A binder for this site has to deal with charge and grease at once. The mostly helical surface, on a DUF6017 domain-containing protein from Eubacteriales, sets several acidic side chains and a pair of lysines around a small hydrophobic patch. Covering the patch means bringing those charges into the interface too, where they trade water for whatever the binder offers.

The target sequence: MEAYRQVIKENIEYDILSVKLKSDISMLDEIVDLLTETVCTGKSSLVIAGDTYPAAVVKSKLLKLNSEHIEYVIDCMHANTTDIRNIKKYLLAALFNAPSTIDSYYTSKVNHDMYGGNYE

The starting binder, a 113-residue nanobody: QVQLQESGGGLVQAGGSLRLSCAASGNTSGIRYIGWYRQAPGKEREFVAAISRDGDGYYADSVKGRFTISRDNAKNTVYLQMNSLKPEDTAVYYCASSRREYWGQGTQVTVSS

The two are predicted to dock like this:
Amino acid sequence: MEAYRQVIKENIEYDILSVKLKSDISMLDEIVDLLTETVCTGKSSLVIAGDTYPAAVVKSKLLKLNSEHIEYVIDCMHANTTDIRNIKKYLLAALFNAPSTIDSYYTSKVNHDMYGGNYE
Amino acid sequence: QVQLQESGGGLVQAGGSLRLSCAASGNTSGIRYIGWYRQAPGKEREFVAAISRDGDGYYADSVKGRFTISRDNAKNTVYLQMNSLKPEDTAVYYCASSRREYWGQGTQVTVSS
Repeated sequence: MEAYRQVIKENIEYDILSVKLKSDISMLDEIVDLLTETVCTGKSSLVIAGDTYPAAVVKSKLLKLNSEHIEYVIDCMHANTTDIRNIKKYLLAALFNAPSTIDSYYTSKVNHDMYGGNYE
Repeated sequence: QVQLQESGGGLVQAGGSLRLSCAASGNTSGIRYIGWYRQAPGKEREFVAAISRDGDGYYADSVKGRFTISRDNAKNTVYLQMNSLKPEDTAVYYCASSRREYWGQGTQVTVSS
């Protein structure tokens, strides 16, 4: 568990984020804990946002998260602060989908002229 | 690929000052941060300071107020101005890119009492 925690901290650049996002340090630390616990799961599959995934797929995606993904998720959490009892579920879904959400936004913007209709 | 080259280390008395340089070469367009880490003998490597592409500096608590990080984009070089040096600042100082993907060879800083 501790070895994966250090890998995750390196991947997301925790040393920099902990200084840059000092006002959100408790949320940053919750994210690190959640990522570490999820990556170290003993389960063969996990449910994320209502869908079931092999644990290996979830682990692979979470280990690819970088500092930009974490900042994005924290920004999203600030927009939705009304129910703390759902925070772990919401955070995990947001983290799991962050690379798709960010990349999809920029891909849609770049590829809008090419995908914008049904030109196939 | 990026190459990082540190310079400016040496021996200095406590209370003194030293300026480290990190020259970056190669394609730096994907690097969000360049920073400094240090490792004393028998200790784990620790974060010292980092600077963003936009010039915003971030510092570990142990050096805040004493160290200043800056960059010269024309020279593709990052500087660490170290003031009010203490014996506990003695370490090998490494320059590293974001996500620690690229590292320099290290430069020794020794602060004598």

Every structure and outcome here is a computed prediction, not a measurement. Numbering runs sequentially along each chain, without an antibody scheme. Each mutant is built on and compared with the best design so far, called the reference. Edited residues always belong to the binder.

## Position 33

With leucine in place of Tyr33, in CDR1, predicted binding is impaired. The tyrosine rests against the target's Ile16 and hydrogen-bonds to its Lys20. The mutant cannot be placed reliably, but the result suggests that hydrophobic bulk alone is no substitute for a polar ring.

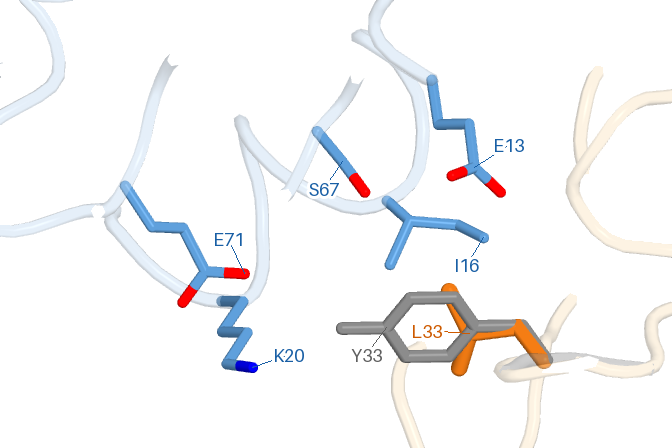
Leucine in place of Tyr33, laid onto the earlier pose near target Ile16 and Lys20, with the old side chain gray, the new one orange and target residues blue. The close-ups each come from a single predicted structure, whose polar contacts are dashed; the text follows the consensus of the predictions, so the two can differ.

## Position 50

The mutant with leucine in place of Ala50, in CDR2, is a weaker predicted binder. Alanine already reaches the target's Ile16, so a larger side chain may crowd it, though no trustworthy pose emerges to confirm this.

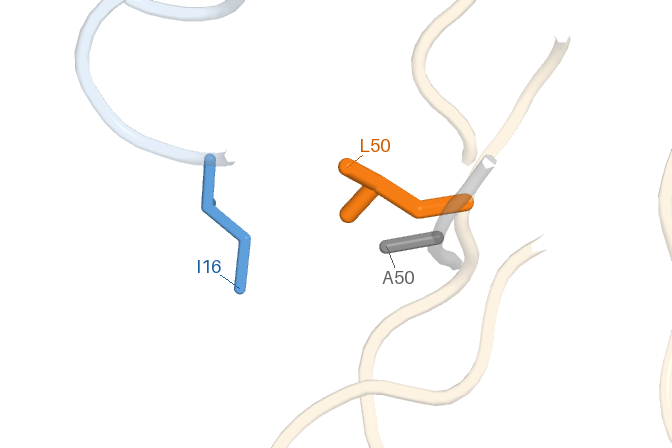
Leucine in place of Ala50, beside target Ile16.

## Positions 33 and 99

With histidine in place of Tyr33 and glutamine in place of Arg99, in CDR3, the target is modelled as better engaged. Histidine keeps the contact with target Ile16 and hydrogen-bonds to Glu13 instead of Lys20. Glutamine still lies against Glu13 but lacks arginine's backbone hydrogen bond to it.

Elsewhere, the binder's Ser98 gains a hydrogen bond to Glu13 and its Tyr58 reaches Ile16. Neither edit can be credited alone, and both enter the reference.

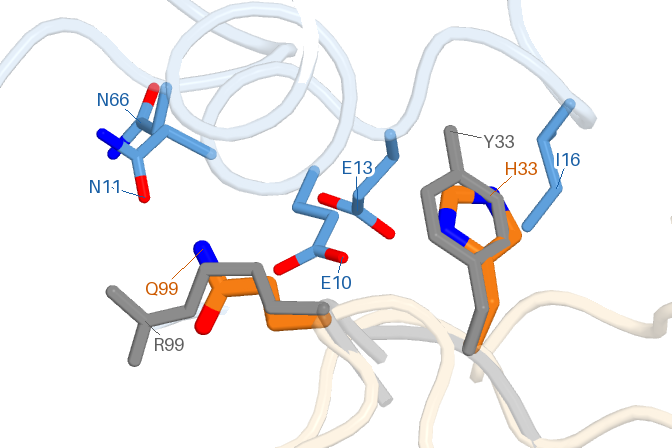
Histidine in place of Tyr33 and glutamine in place of Arg99 near target Glu13 and Ile16, with the old binder laid onto the new pose.

## Position 98

Threonine in place of Ser98, in CDR3, is expected to leave the nanobody better able to bind. The hydroxyl still bonds to target Glu13, and the side chain now also touches Ile16, although the binder's Ala50 loses that contact. The added methyl plausibly suits this border between polar and oily surface. Threonine is carried forward.

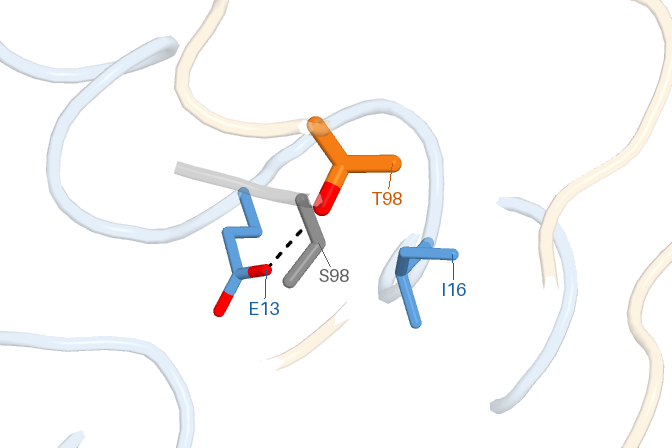
Threonine in place of Ser98, with target Glu13 and Ile16.

## Positions 98 and 99

Predicted binding suffers with serine in place of Thr98 and glycine in place of Gln99. Threonine's hold on target Glu13 and Ile16 fades, as do glutamine's packing against Glu10 and Glu13 and its hydrogen bond to the Asn11 backbone. Both replacements merely graze the target, and renewed contact between the binder's Ala50 and Ile16 apparently cannot compensate.

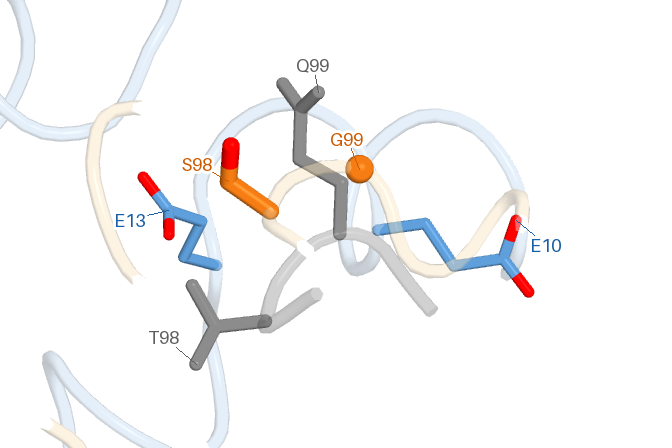
Serine in place of Thr98 and glycine in place of Gln99 near target Glu10 and Glu13, with the old binder laid onto the new pose.

## Position 100

Tyrosine in place of Arg100, in CDR3, makes a far weaker predicted binder. Both residues lie against target Glu10, but arginine's salt bridge to Asp15 becomes a neutral hydrogen bond. The size of the loss suggests that this carboxylate needs a positive partner.

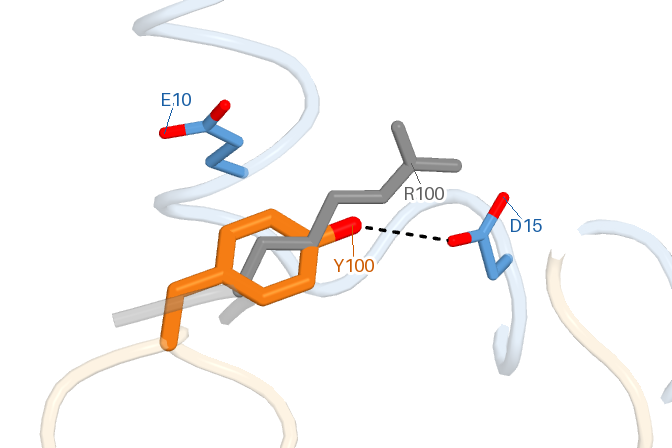
Tyrosine in place of Arg100, with target Glu10 and Asp15.

## Positions 58 and 100

With glutamate in place of Tyr58, in CDR2, and tryptophan in place of Arg100, the target is modelled as far less well engaged. No dependable pose is found. The edits remove both a ring that covers target Ile16 and Lys20 and the charge that pairs with Asp15, so either could be responsible.

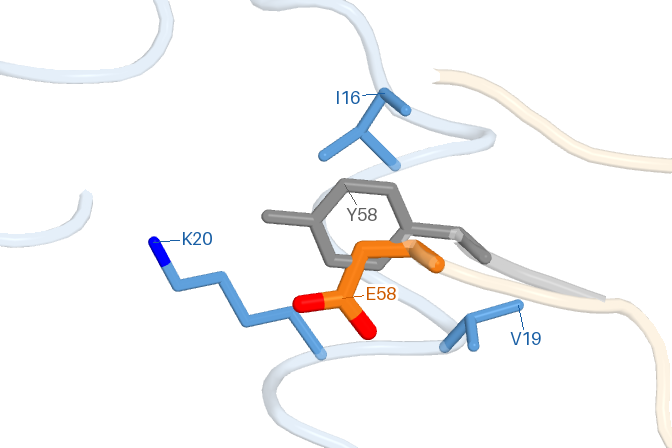
Glutamate in place of Tyr58, near target Ile16, Val19 and Lys20.

## Position 99

Threonine in place of Gln99 is expected to improve the nanobody's binding. It keeps the packing against target Glu13 while giving up glutamine's contacts with Glu10 and the Asn11 backbone. The contacts do not explain the gain. Thr99 joins the reference.

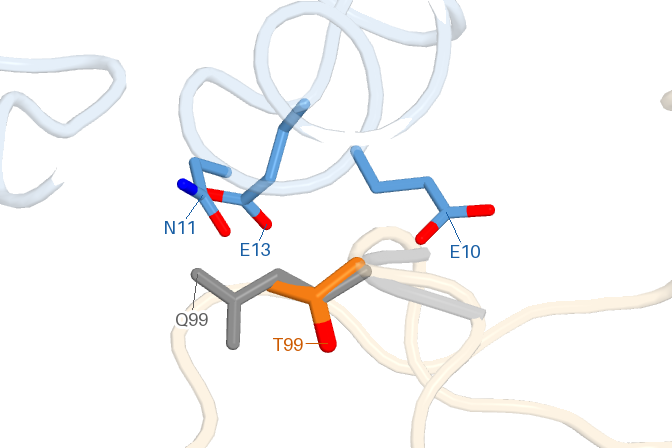
Threonine in place of Gln99, near target Glu10, Asn11 and Glu13.

## Positions 32 and 58

Predicted binding is badly impaired with isoleucine in place of Arg32, in CDR1, and lysine in place of Tyr58. In the reference, the arginine lies against target Glu13 and Asn66, while the tyrosine spans Ile16, Val19 and Lys20. Lysine could repel Lys20, but the mutant's placement is too uncertain to tell.

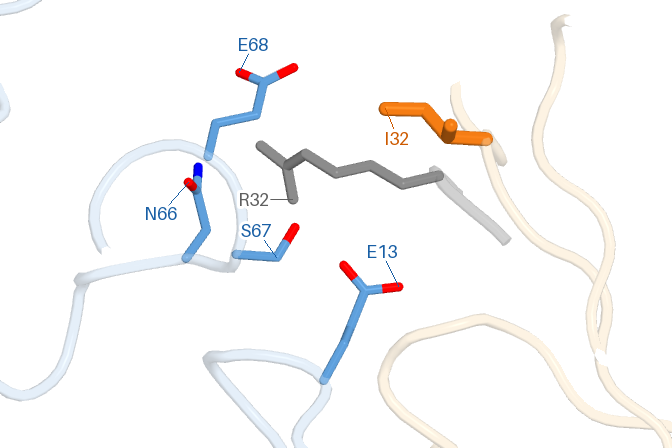
Isoleucine in place of Arg32, laid onto the earlier pose near target Glu13, Asn66 and Glu68.

## Position 32

The mutant with serine in place of Arg32 is a weaker predicted binder. Serine hydrogen-bonds to target Glu13 but loses the contact with Asn66. A short, neutral side chain probably offers this acidic corner less than a long, positive one.

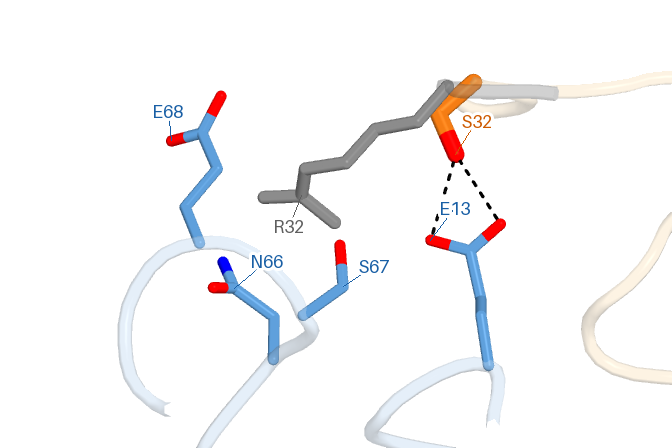
Serine in place of Arg32, near target Glu13 and Asn66.

## Position 59

With arginine in place of Tyr59, in CDR2, the target is modelled as engaged about equally well. Both residues only brush its Val19, which may be why such different chemistry matters so little. The reference keeps tyrosine.

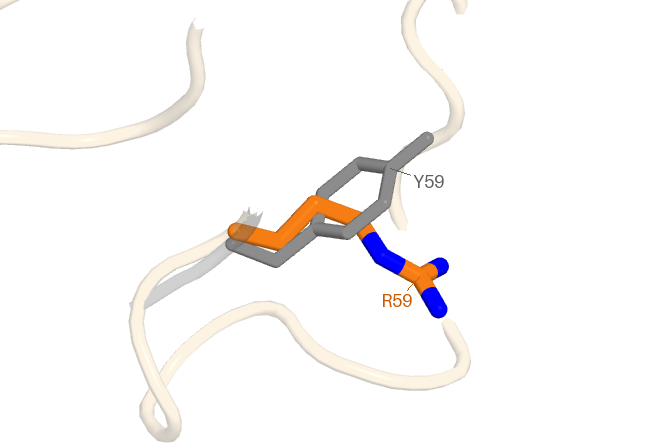
Arginine in place of Tyr59, with no target residue close enough to draw.

## Positions 98 and 100

Glycine in place of Thr98 together with lysine in place of Arg100 is expected to leave the nanobody better able to bind. Glycine gives up the hydrogen bond to target Glu13 and only skims Ile16, which the binder's Ala50 touches again. Lysine stops packing against Glu10 but preserves the Asp15 salt bridge.

Smaller residues may let the loop settle more comfortably, though the contacts give no clear explanation and the edits' effects cannot be separated. Both are carried forward.

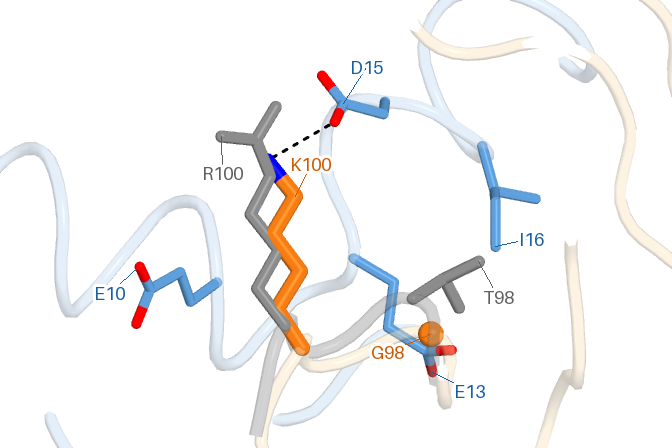
Glycine in place of Thr98 and lysine in place of Arg100, with target Glu10, Glu13, Asp15 and Ile16.

## Positions 32 and 98

Predicted binding falls sharply with glutamate in place of Arg32 and serine in place of Gly98. In this reference, Arg32 forms salt bridges with target Glu13 and Glu68, hydrogen-bonds to Ser67 and rests on Asn66. Glutamate holds no lasting contact, plausibly because those acids repel it. Serine gains a hydrogen bond to Glu13 and packing against Ile16, but its own effect is unknown.

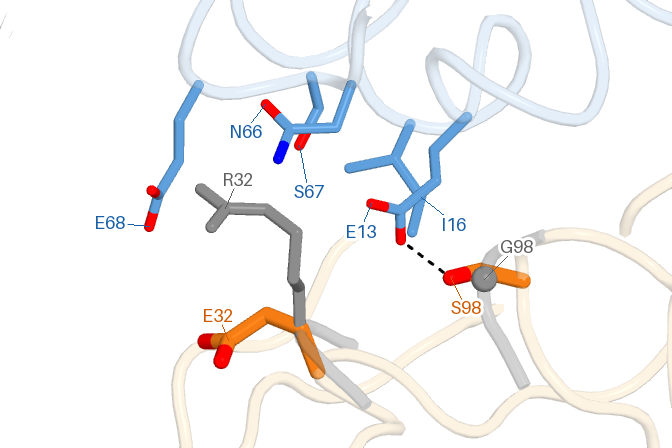
Glutamate in place of Arg32 and serine in place of Gly98, near target Glu13, Ile16 and Glu68.

## Position 32 again

Glycine in place of Arg32 makes a far weaker predicted binder. All of arginine's contacts go, including both salt bridges. The binder's Phe47 also slips off target Asp15, and its Tyr58 off Ile16, suggesting that the arginine steadies the wider interface.

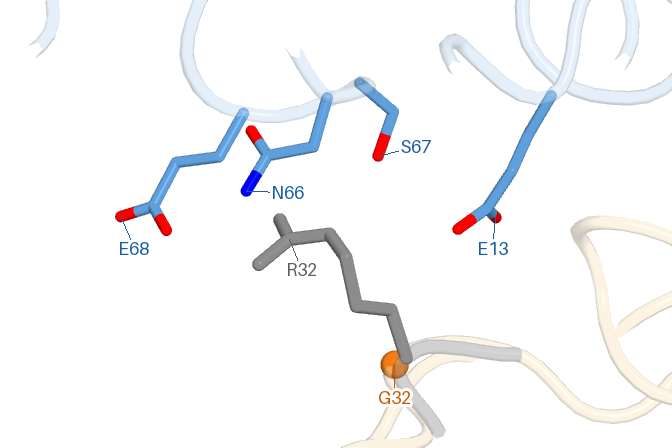
Glycine in place of Arg32, near target Glu13, Asn66, Ser67 and Glu68.

## Positions 98 and 100 again

With serine in place of Gly98 and proline in place of Lys100, the target is modelled as far less well engaged. Serine adds a hydrogen bond to its Glu13, but proline loses the Asp15 salt bridge and makes no stable contact. The binder's Glu101 also ends up near target Glu10, a likely repulsion.

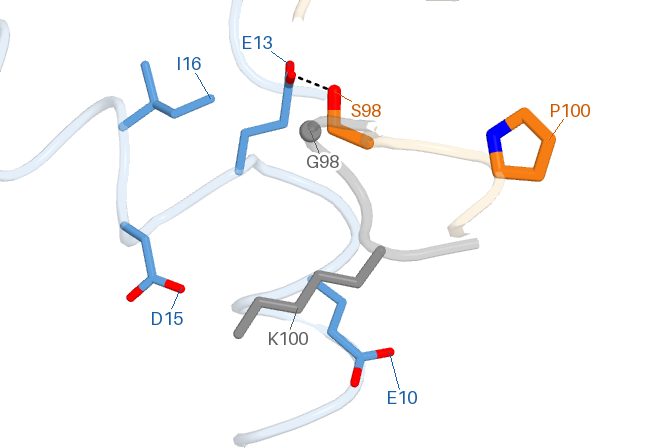
Serine in place of Gly98 and proline in place of Lys100, near target Glu10, Glu13 and Asp15.

## Another pairing at 98 and 100

Serine in place of Gly98 with leucine in place of Lys100 is expected to leave the nanobody less able to bind. Serine again bonds to target Glu13, while leucine leans on Glu10 and cannot pair with Asp15. The loss is milder than with proline beside the same serine, perhaps because leucine constrains the backbone less.

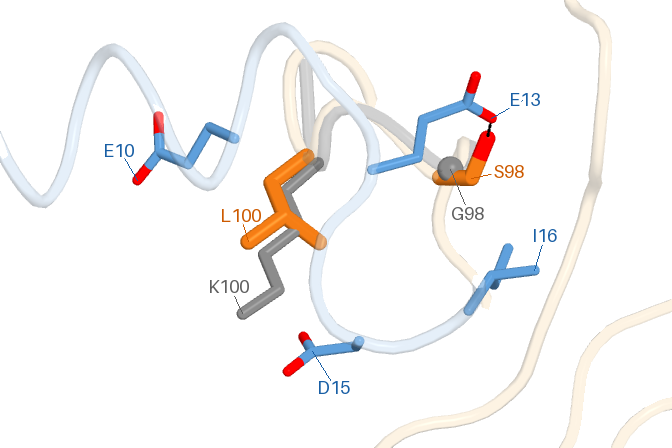
Serine in place of Gly98 and leucine in place of Lys100, near target Glu10, Glu13 and Asp15.

## A ring at position 32

With tyrosine in place of Arg32, predicted binding is impaired. Tyrosine hydrogen-bonds to target Asn66 and lies against Glu68, but both salt bridges disappear, and the binder's Tyr58 loses its Ile16 contact and its hydrogen bond to Lys20. Reach and polarity seem to replace only part of what arginine provides.

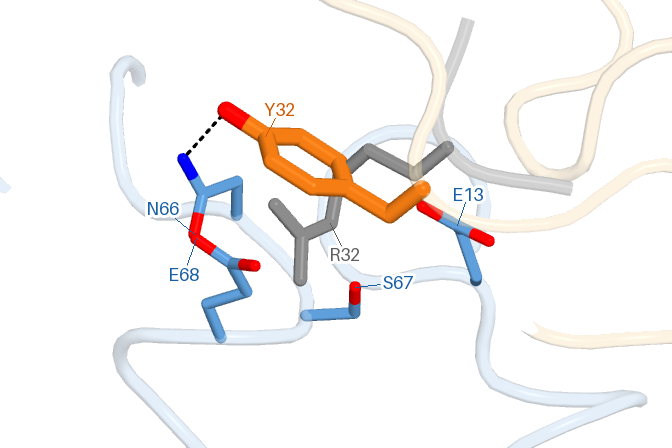
Tyrosine in place of Arg32, near target Glu13, Asn66 and Glu68.

## Positions 32 and 99

The mutant with threonine in place of Arg32 and tyrosine in place of Thr99 is a far weaker predicted binder. Both original residues contact target Glu13, and the mutant has no reliable pose. Losing arginine could be enough, so this says little about tyrosine at 99.

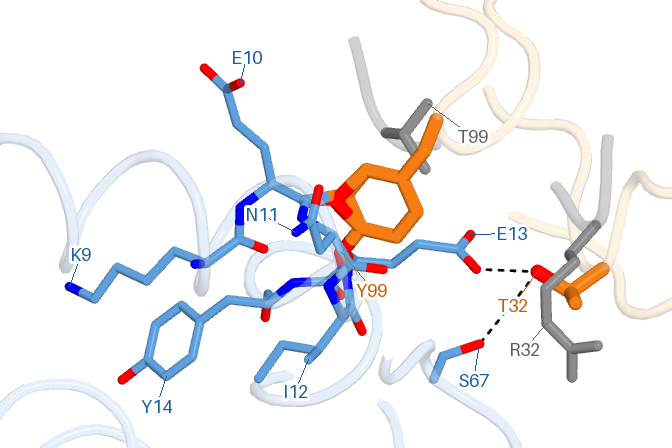
Threonine in place of Arg32 and tyrosine in place of Thr99, near target Glu10, Glu13 and Ser67.

## What this target wants

The best design carries histidine in place of Tyr33, glycine in place of Ser98, threonine in place of Arg99 and lysine in place of Arg100. It is predicted to bind far better than the starting nanobody, with a confidently modelled interface.

Its sequence: QVQLQESGGGLVQAGGSLRLSCAASGNTSGIRHIGWYRQAPGKEREFVAAISRDGDGYYADSVKGRFTISRDNAKNTVYLQMNSLKPEDTAVYYCASGTKEYWGQGTQVTVSS

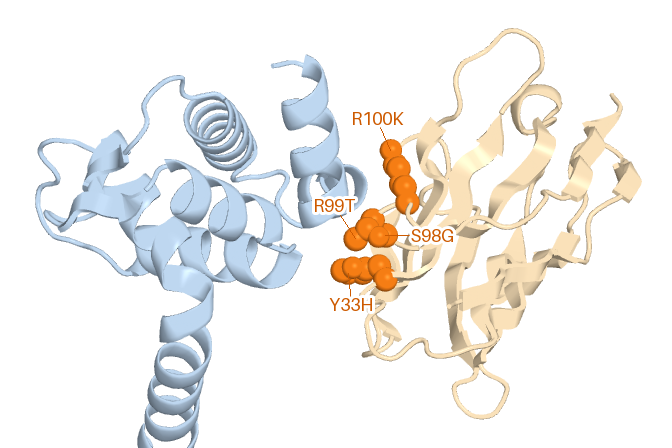
The final complex, with the target pale blue, the binder pale orange and side chains that differ from the start shown as orange spheres.

The predictions favor positive charge at two binder positions: arginine at 32, bridging target Glu13 and Glu68, and lysine or arginine at 100, paired with Asp15. Histidine at 33 and threonine at 99 add contacts with Glu13. Position 98 does well as threonine, or as glycine alongside Lys100.

The binder's Phe47, Ala50 and Tyr58 cover the hydrophobic patch around target Ile16, and the results favor keeping 50 small. Tyr58 is edited only in pairs, so the case for its ring is less certain. In the framework, Tyr37 hydrogen-bonds to target Asp15 and Asp61 pairs with Lys22, though neither is tested.

The predictions argue against leucine at 33 or 50, and against giving up the positive charge at 32 or 100, even in exchange for a new hydrogen bond.